The starting design is an antibody Fv that sits against an HTH merR-type domain-containing protein from Actinomycetes, reaching it with loops from both chains. All structures and effects on binding described here are computed predictions, not laboratory measurements.

Target: MRYTSIPPGYLTTELAAHACGVKPATIRDWVRRGLLHRTAGSTRHPLYLLDAVTTAHAAAKPTRPGQRRHPANPT

Starting design: VH: QITLKESGPTLVKPTQTLTLTCTFSGFSLSTDTVAISWIRQPPGKALEWLASILFDFPPKYNPSLKSRLTVTKDTSKNQVVLTMTNMDPVDTATYYCARLLPYSRTYWGQGTLVTVSS VL: DIQMTQSPSSLSTSVGDRVTITCRASQDIEYSLAWYQQKPGKAPKLLIYDATSQESGVASRFSGSGSGTDFTFTISSLQPEDVATYFCQQYYSIPLTFGQGTKLEIK

Backbone model:
Amino acid sequence: MRYTSIPPGYLTTELAAHACGVKPATIRDWVRRGLLHRTAGSTRHPLYLLDAVTTAHAAAKPTRPGQRRHPANPT
Amino acid sequence: QITLKESGPTLVKPTQTLTLTCTFSGFSLSTDTVAISWIRQPPGKALEWLASILFDFPPKYNPSLKSRLTVTKDTSKNQVVLTMTNMDPVDTATYYCARLLPYSRTYWGQGTLVTVSS
Amino acid sequence: DIQMTQSPSSLSTSVGDRVTITCRASQDIEYSLAWYQQKPGKAPKLLIYDATSQESGVASRFSGSGSGTDFTFTISSLQPEDVATYFCQQYYSIPLTFGQGTKLEIK
């Protein structure tokens, strides 16, 4: 069952981890931090778009110490 | 039907570059979210993962061998090519191409023994 | 890197006996563990994936248990055709790593 129905262009948590060279726990941390959102699957078996994973990977790497945009201040 | 088969030289000399080709059928690396991995097994020893190429992502390599390994693909020919530089007698092994976990259900080629000897 | 340590390295036992082989991971790998059977001159055959799930077409006498760092593979009643080397593989993170194997023989 595990690999019989993954839609094209989607990654499981384990595949995303492997594609990025990180652990599955790191992918789950990106979700917890709001850097990555599933767009298919379920909460227990999430599926992520390939582009979402690569974007989250880039966003998770620090570019400058202490630099972060906070979305909680609408104008 | 999914199949994979390794081809290339069976005897190389120390310092030479090994080039192995994995020819596969029953899936496409351009449309399927699957990987082909290269694995080797020295006679009587544990399997060692060398590299994987997953869909359109950059290849991943075993860090202990990364400077010696290059994997490329030709999706129009259903081929993946492994290049391993500076071969040494300790690199004598059966080389496999395979689809492995976590990427997909497992499918292995028959393997090809490569002997590195003067 | 995650090292997989397998025990015992070899085992000789009788047809009908229960066989137990263990793998220990150097780090928590959750359930990301497979067990393979390999006969001489052949590619490995997957028996168990996700630590406890039988691969399709695998005999019911083969089972796996455990999670985290400690994993057990069991053959409930050894058959003559089960003479092979058995090994584990973690697929939690790259590099993918394999146990050194357990050579199983019949007395």
């Amino acid at each position: 069952m595990r690999y019989t129905s993954i839609p094209p262009g989607y990654l499981t948590t384990e595949l995303a981890a492997h594609a990025c060279g990180v652990k599955p726990a790191t992918i789950r941390d990106w979700v917890r931090r709001g850097l990555l959102h599933r767009t298919a699957g379920s909460t227990r078996h999430p599926l992520y778009l390939l582009d979402a994973v690569t974007t989250a990977h880039a966003a998770a790497k620090p570019t400058r110490p202490g630099q972060r945009r906070h979305p909680a201040n609408p104008t | 039907q999914i199949t994979l088969k390794e081809s290339g030289p069976t005897l190389v000399k120390p310092t030479q570059t090994l080039t192995l080709t994995c020819t596969f059928s029953g899936f496409s690396l351009s449309t399927d979210t699957v990987a082909i991995s290269w694995i080797r097994q020295p006679p009587g020893k544990a399997l060692e993962w060398l590299a994987s190429i997953l869909f359109d992502f950059p290849p991943k390599y075993n860090p202990s061998l990364k400077s010696r390994l290059t994997v490329t693909k030709d999706t129009s020919k259903n081929q993946v090519v492994l290049t391993m530089t500076n071969m040494d007698p300790v690199d004598t092994a059966t080389y496999y191409c395979a689809r492995l976990l976590p990427y997909s259900r497992t499918y292995w080629g028959q393997g090809t023994l490569v002997t590195v000897s003067s | 890197d995650i090292q997989m340590t397998q025990s015992p390295s070899s085992l000789s036992t009788s047809v009908g006996d229960r066989v137990t082989i263990t793998c220990r991971a150097s780090q928590d790998i959750e359930y990301s563990l497979a067990w393979y059977q390999q006969k001489p001159g052949k590619a490995p055959k997957l028996l168990i994936y996700d630590a406890t799930s039988q691969e399709s077409g695998v005999a019911s006498r083969f089972s796996g248990s455990g999670s985290g760092t400690d994993f057990t593979f069991t053959i409930s009643s050894l058959q003559p055709e089960d003479v092979a080397t058995y090994f584990c593989q973690q697929y939690y993170s790259i590099p993918l790593t394999f146990g050194q194997g357990t050579k199983l023989e019949i007395k």

Binder residues carry the prefix H: (heavy chain) or L: (light chain) and are numbered sequentially along each chain. Unprefixed residues, such as H18 and L50, are the target's.

In CDR-H2, H:L54, H:F55 and H:F57 cover a hydrophobic patch of target L11, A19 and L50, and H:K60 hydrogen-bonds to the A19 backbone. CDR-H3 meets E14, L15 and H18. On the light side, L:Y92 rests on K23 and P24, and L:E30 forms a salt bridge with R28.

In step 1, L:L96→H leaves predicted binding unchanged. The CDR-L3 leucine only grazes target H18, and histidine finds no lasting partner. H18 loses L:I94 but gains H:L54 and H:K60, shifts that may offset each other. The start remains the running best.

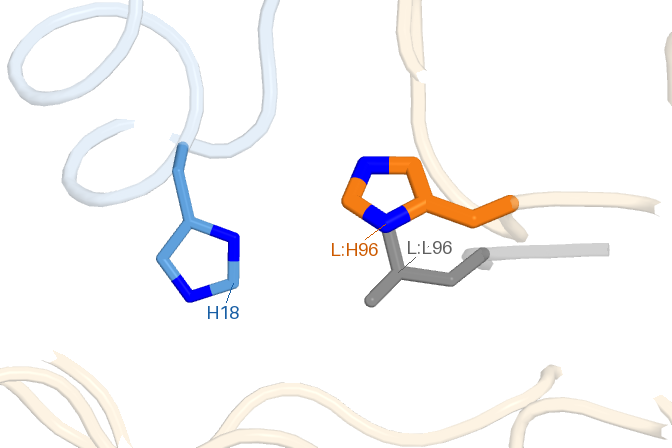
L:L96→H beside target H18, with the old side chain gray, the new one orange and target residues blue. Throughout, dashed lines are the polar contacts of just the one model drawn; the text goes by what most predictions agree on, which may be fewer bonds.

Step 2, H:S52→R, ranks worse. Arginine at this CDR-H2 position engages target H18 no more than serine does, and H:K60 loses its packing on A19. The long, charged side chain may disturb its neighbours while adding nothing.

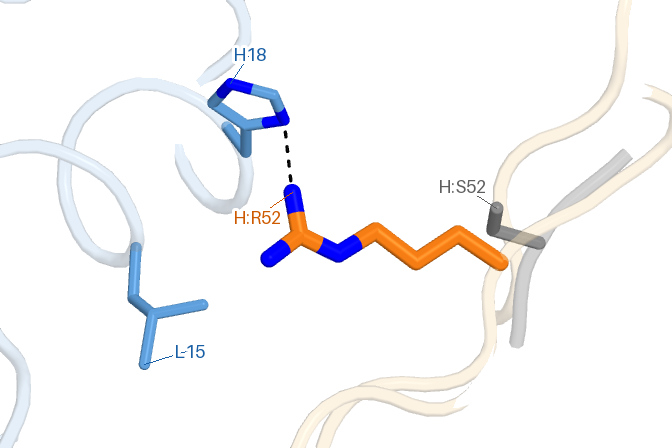
H:S52→R with target L15 and H18.

With H:T33→I in step 3, the design ranks about the same. In CDR-H1, threonine skims the target loop from P8 to L11, whereas isoleucine settles against G9, Y10 and L11. H:L54 gains H18 and H:K60 loses its A19 packing. The added hydrophobic contact brings no net benefit, and threonine stays.

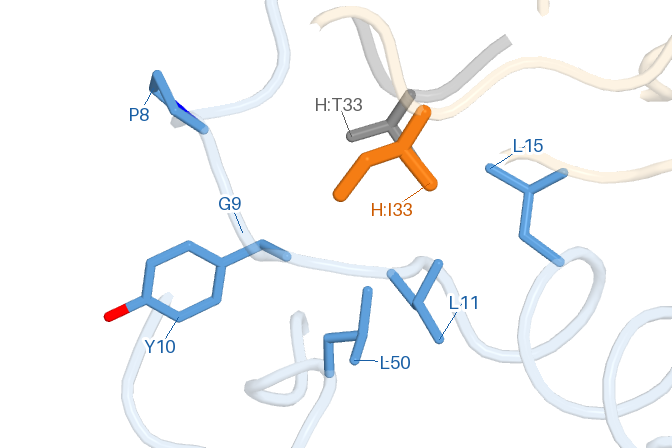
H:T33→I with target P8 to L11, L15 and L50.

Step 4, H:F55→V, scores level with the running best and is not kept. The smaller valine gives up most of the ring's contact with target L50, which suggests that this contact contributes little.

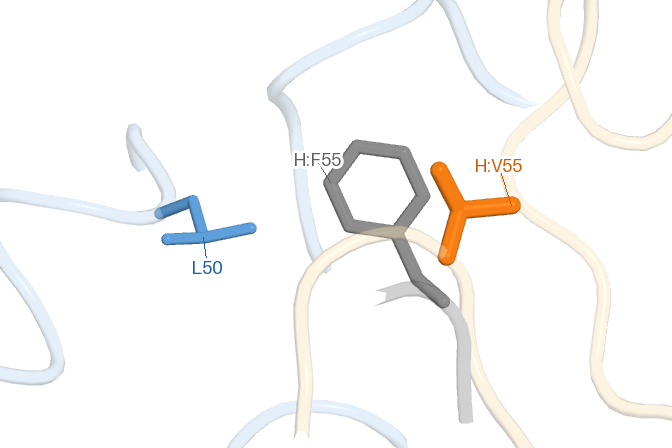
H:F55→V beside target L50.

Step 5 makes H:L54→K, and predicted binding is sharply reduced. Leucine lies against target A19, while the lysine variant cannot be placed reliably. A likely reason is the cost of burying a charge in a hydrophobic patch.

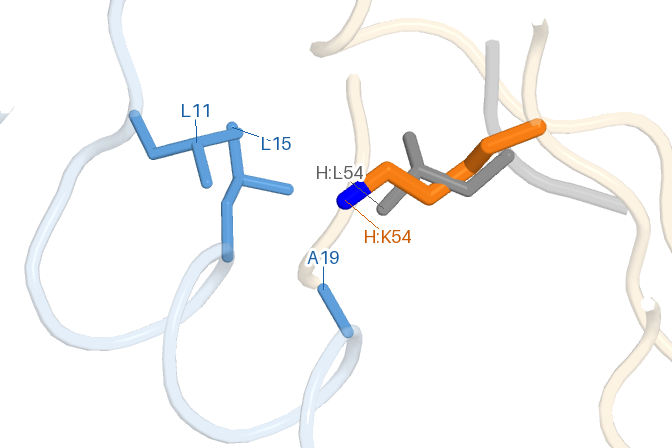
H:L54→K laid onto the earlier pose, with target L11, L15 and A19.

In step 6, H:T33→N/L:Y92→L ranks far worse, with no dependable binding arrangement. One replacement puts a polar amide beside the target's P8 to L11 loop, and the other removes the aromatic ring over K23 and P24. Either or both could be responsible.

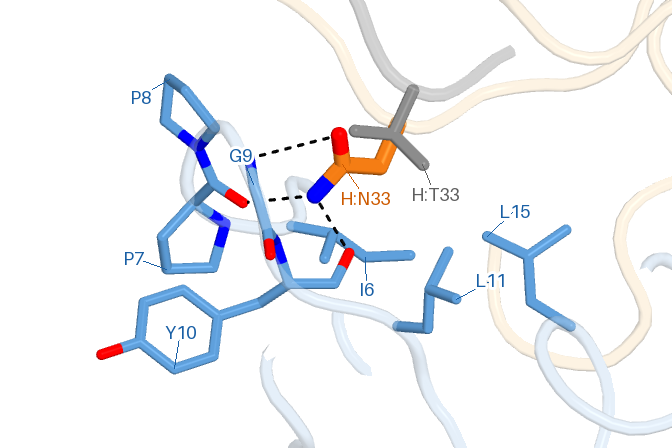
H:T33→N with target I6 to L11 and L15.

Step 7 makes H:R105→G, and predicted binding is improved. The CDR-H3 arginine has no stable target contact. Glycine only brushes target R2, but framework residue L:Y49 now packs against R2 as well. Removing a bulky positive side chain plausibly lets the target's own arginine approach. This variant becomes the running best.

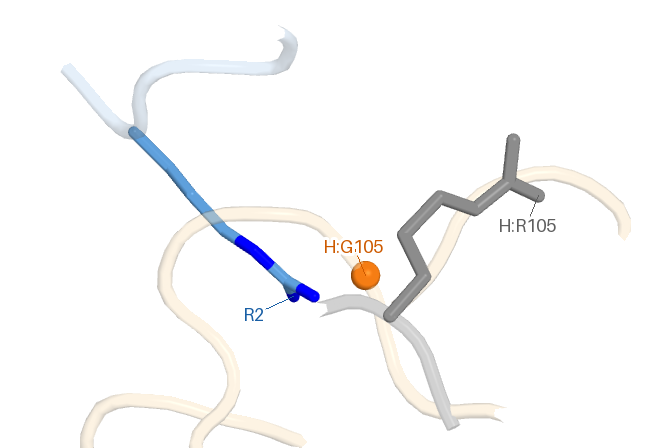
H:R105→G beside target R2.

Step 8, H:S52→A, scores below that design. In the running best, serine packs against target H18 and hydrogen-bonds to it. Alanine, lacking the hydroxyl, does neither, and H:T33 also loses I6. Together with the arginine result, this suggests a site for a small hydrogen-bonding residue.

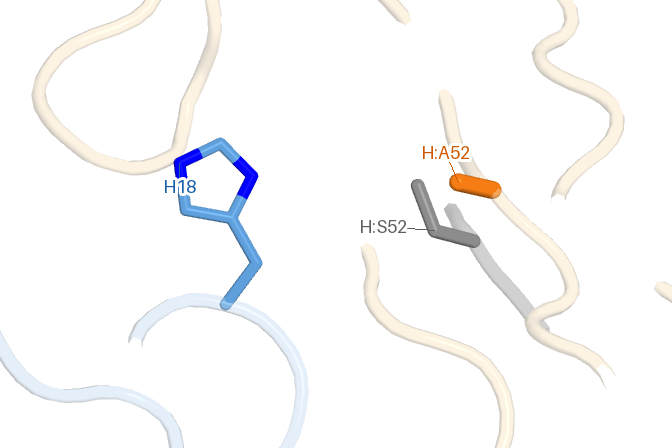
H:S52→A beside target H18.

In step 9, H:T33→D/H:G105→S reduces predicted binding. Threonine in the running best touches target I6 and L11 and bonds to the Y10 backbone. Aspartate keeps that bond and adds one to the G9 backbone, but its packing moves to P8, G9 and Y10. H:S105 only grazes R2 and T4. Lost hydrophobic contact or lost glycine flexibility could outweigh the extra bond, though the pair cannot be separated.

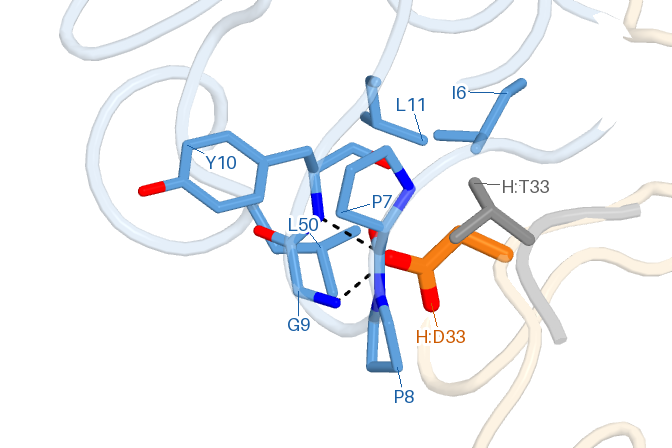
H:T33→D with target I6 to L11 and L50.

For step 10, H:F55→Q/L:Q54→L, predicted binding is unchanged. Glutamine lies against target L50 as phenylalanine does, again implying that the ring is dispensable. The CDR-L2 position makes no sustained contact with either side chain. The running best stands.

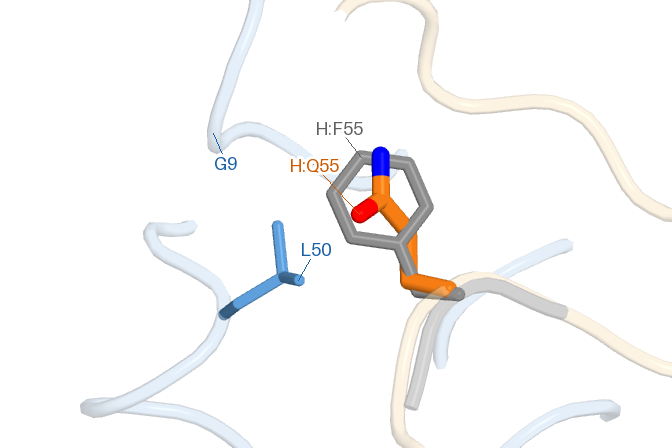
H:F55→Q with target G9 and L50.

Step 11, L:S93→Q, ranks alongside the running best. The longer CDR-L3 side chain turns a glancing contact with target K23 into packing. Contact with a flexible lysine may be worth little, and serine is retained.

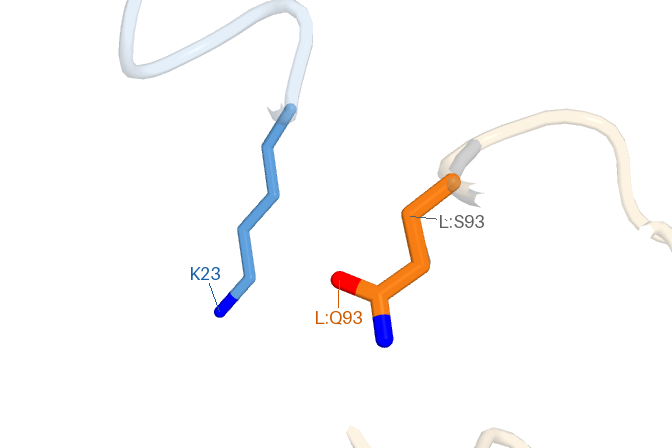
L:S93→Q beside target K23.

Step 12, H:L101→Q/L:E30→Y, scores far below the running best and yields no trustworthy pose. It removes both the CDR-H3 leucine lying on target L15 and H18 and the CDR-L1 glutamate paired with R28, so this step alone cannot assign the loss.

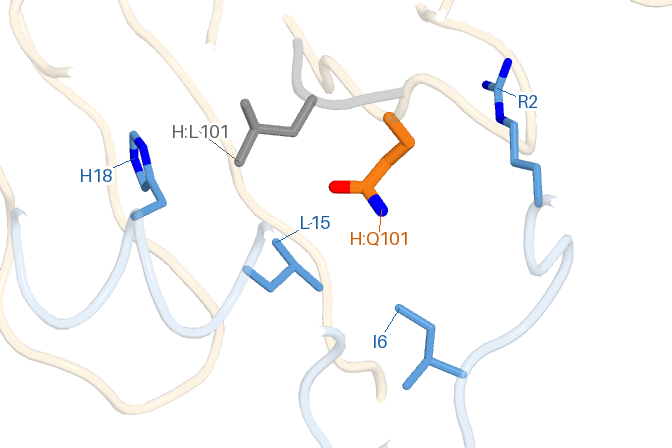
H:L101→Q laid onto the earlier pose, with target R2, I6, L15 and H18.

With L:Y92→F in step 13, the design ranks worse. Both rings rest on target K23 and P24, so the contacts do not explain the drop. The hydroxyl is the only difference and appears to matter.

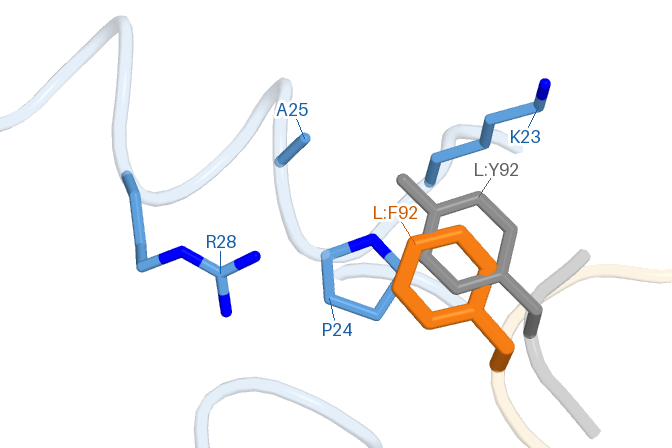
L:Y92→F with target K23, P24, A25 and R28.

In step 14, L:E30→N strongly reduces predicted binding. Asparagine is shorter and neutral, so it cannot keep the salt bridge with target R28, and the complex no longer has a well-defined pose. The charge pair probably anchors the light chain, and its loss could also account for step 12.

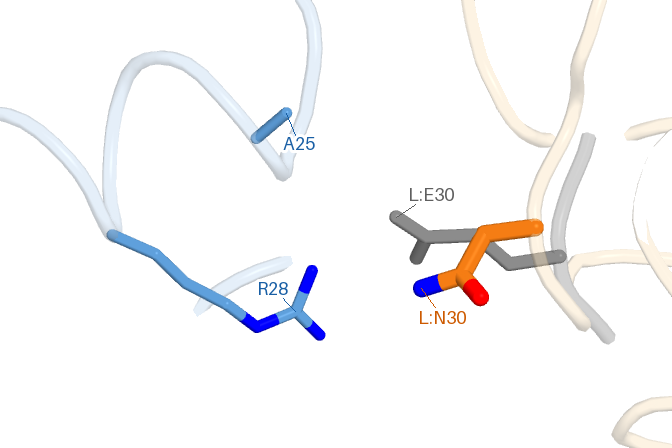
L:E30→N with target A25 and R28.

Step 15, H:F55→Q/L:S32→Y, scores above the running best, and both replacements are kept. Where the CDR-L1 serine has no regular target partner, tyrosine hydrogen-bonds to E14 and R28 and packs against E14 and P24. Glutamine maintains the L50 contact, and H:L54 gains L15. Since H:F55→Q belongs to a neutral pair in step 10, tyrosine is the likelier cause, although it is never tested alone.

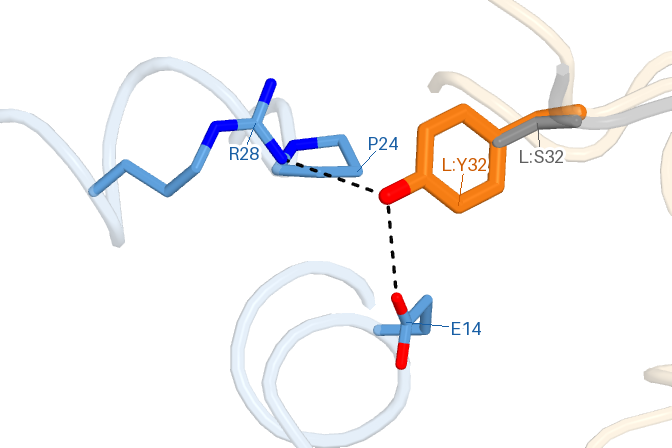
L:S32→Y with target E14, P24 and R28.

The overall best design is H:F55→Q/H:R105→G/L:S32→Y. It ranks far better than the start, and its interface is predicted with confidence.

Final design: VH: QITLKESGPTLVKPTQTLTLTCTFSGFSLSTDTVAISWIRQPPGKALEWLASILQDFPPKYNPSLKSRLTVTKDTSKNQVVLTMTNMDPVDTATYYCARLLPYSGTYWGQGTLVTVSS VL: DIQMTQSPSSLSTSVGDRVTITCRASQDIEYYLAWYQQKPGKAPKLLIYDATSQESGVASRFSGSGSGTDFTFTISSLQPEDVATYFCQQYYSIPLTFGQGTKLEIK

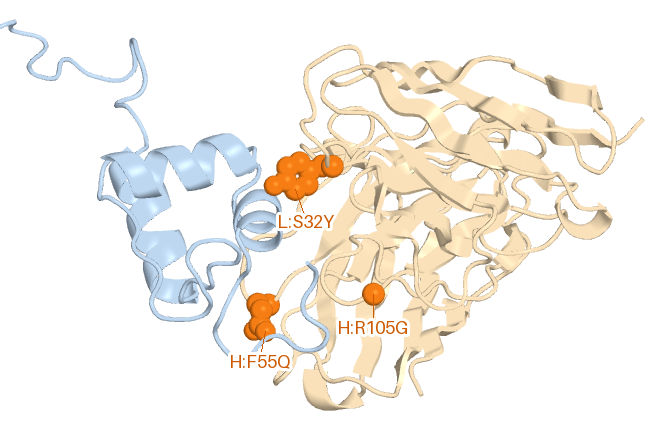
The final complex, target pale blue and binder pale orange, with side chains that differ from the start as orange spheres.

Against this target, the predictions favor a light chain that holds the surface formed by E14, K23, P24 and R28. That means an acidic side chain at L:30 and tyrosines at L:32 and L:92. In the heavy chain they favor hydrophobic H:L54 against L15 and A19, a small hydroxyl at H:52 for H18, and glycine at H:105, near where target R2 meets L:Y49 and forms a salt bridge with L:E55. H:F57, H:K60, H:L101 and H:Y103 also line the modelled interface, though none is varied alone.

H:55, L:93 and L:96 tolerate the replacements tried, and H:33 accepts threonine or isoleucine. The predictions disfavor neutralizing L:E30, removing the L:Y92 hydroxyl, trimming H:S52 to alanine, and placing long positive side chains at H:52, H:54 or H:105.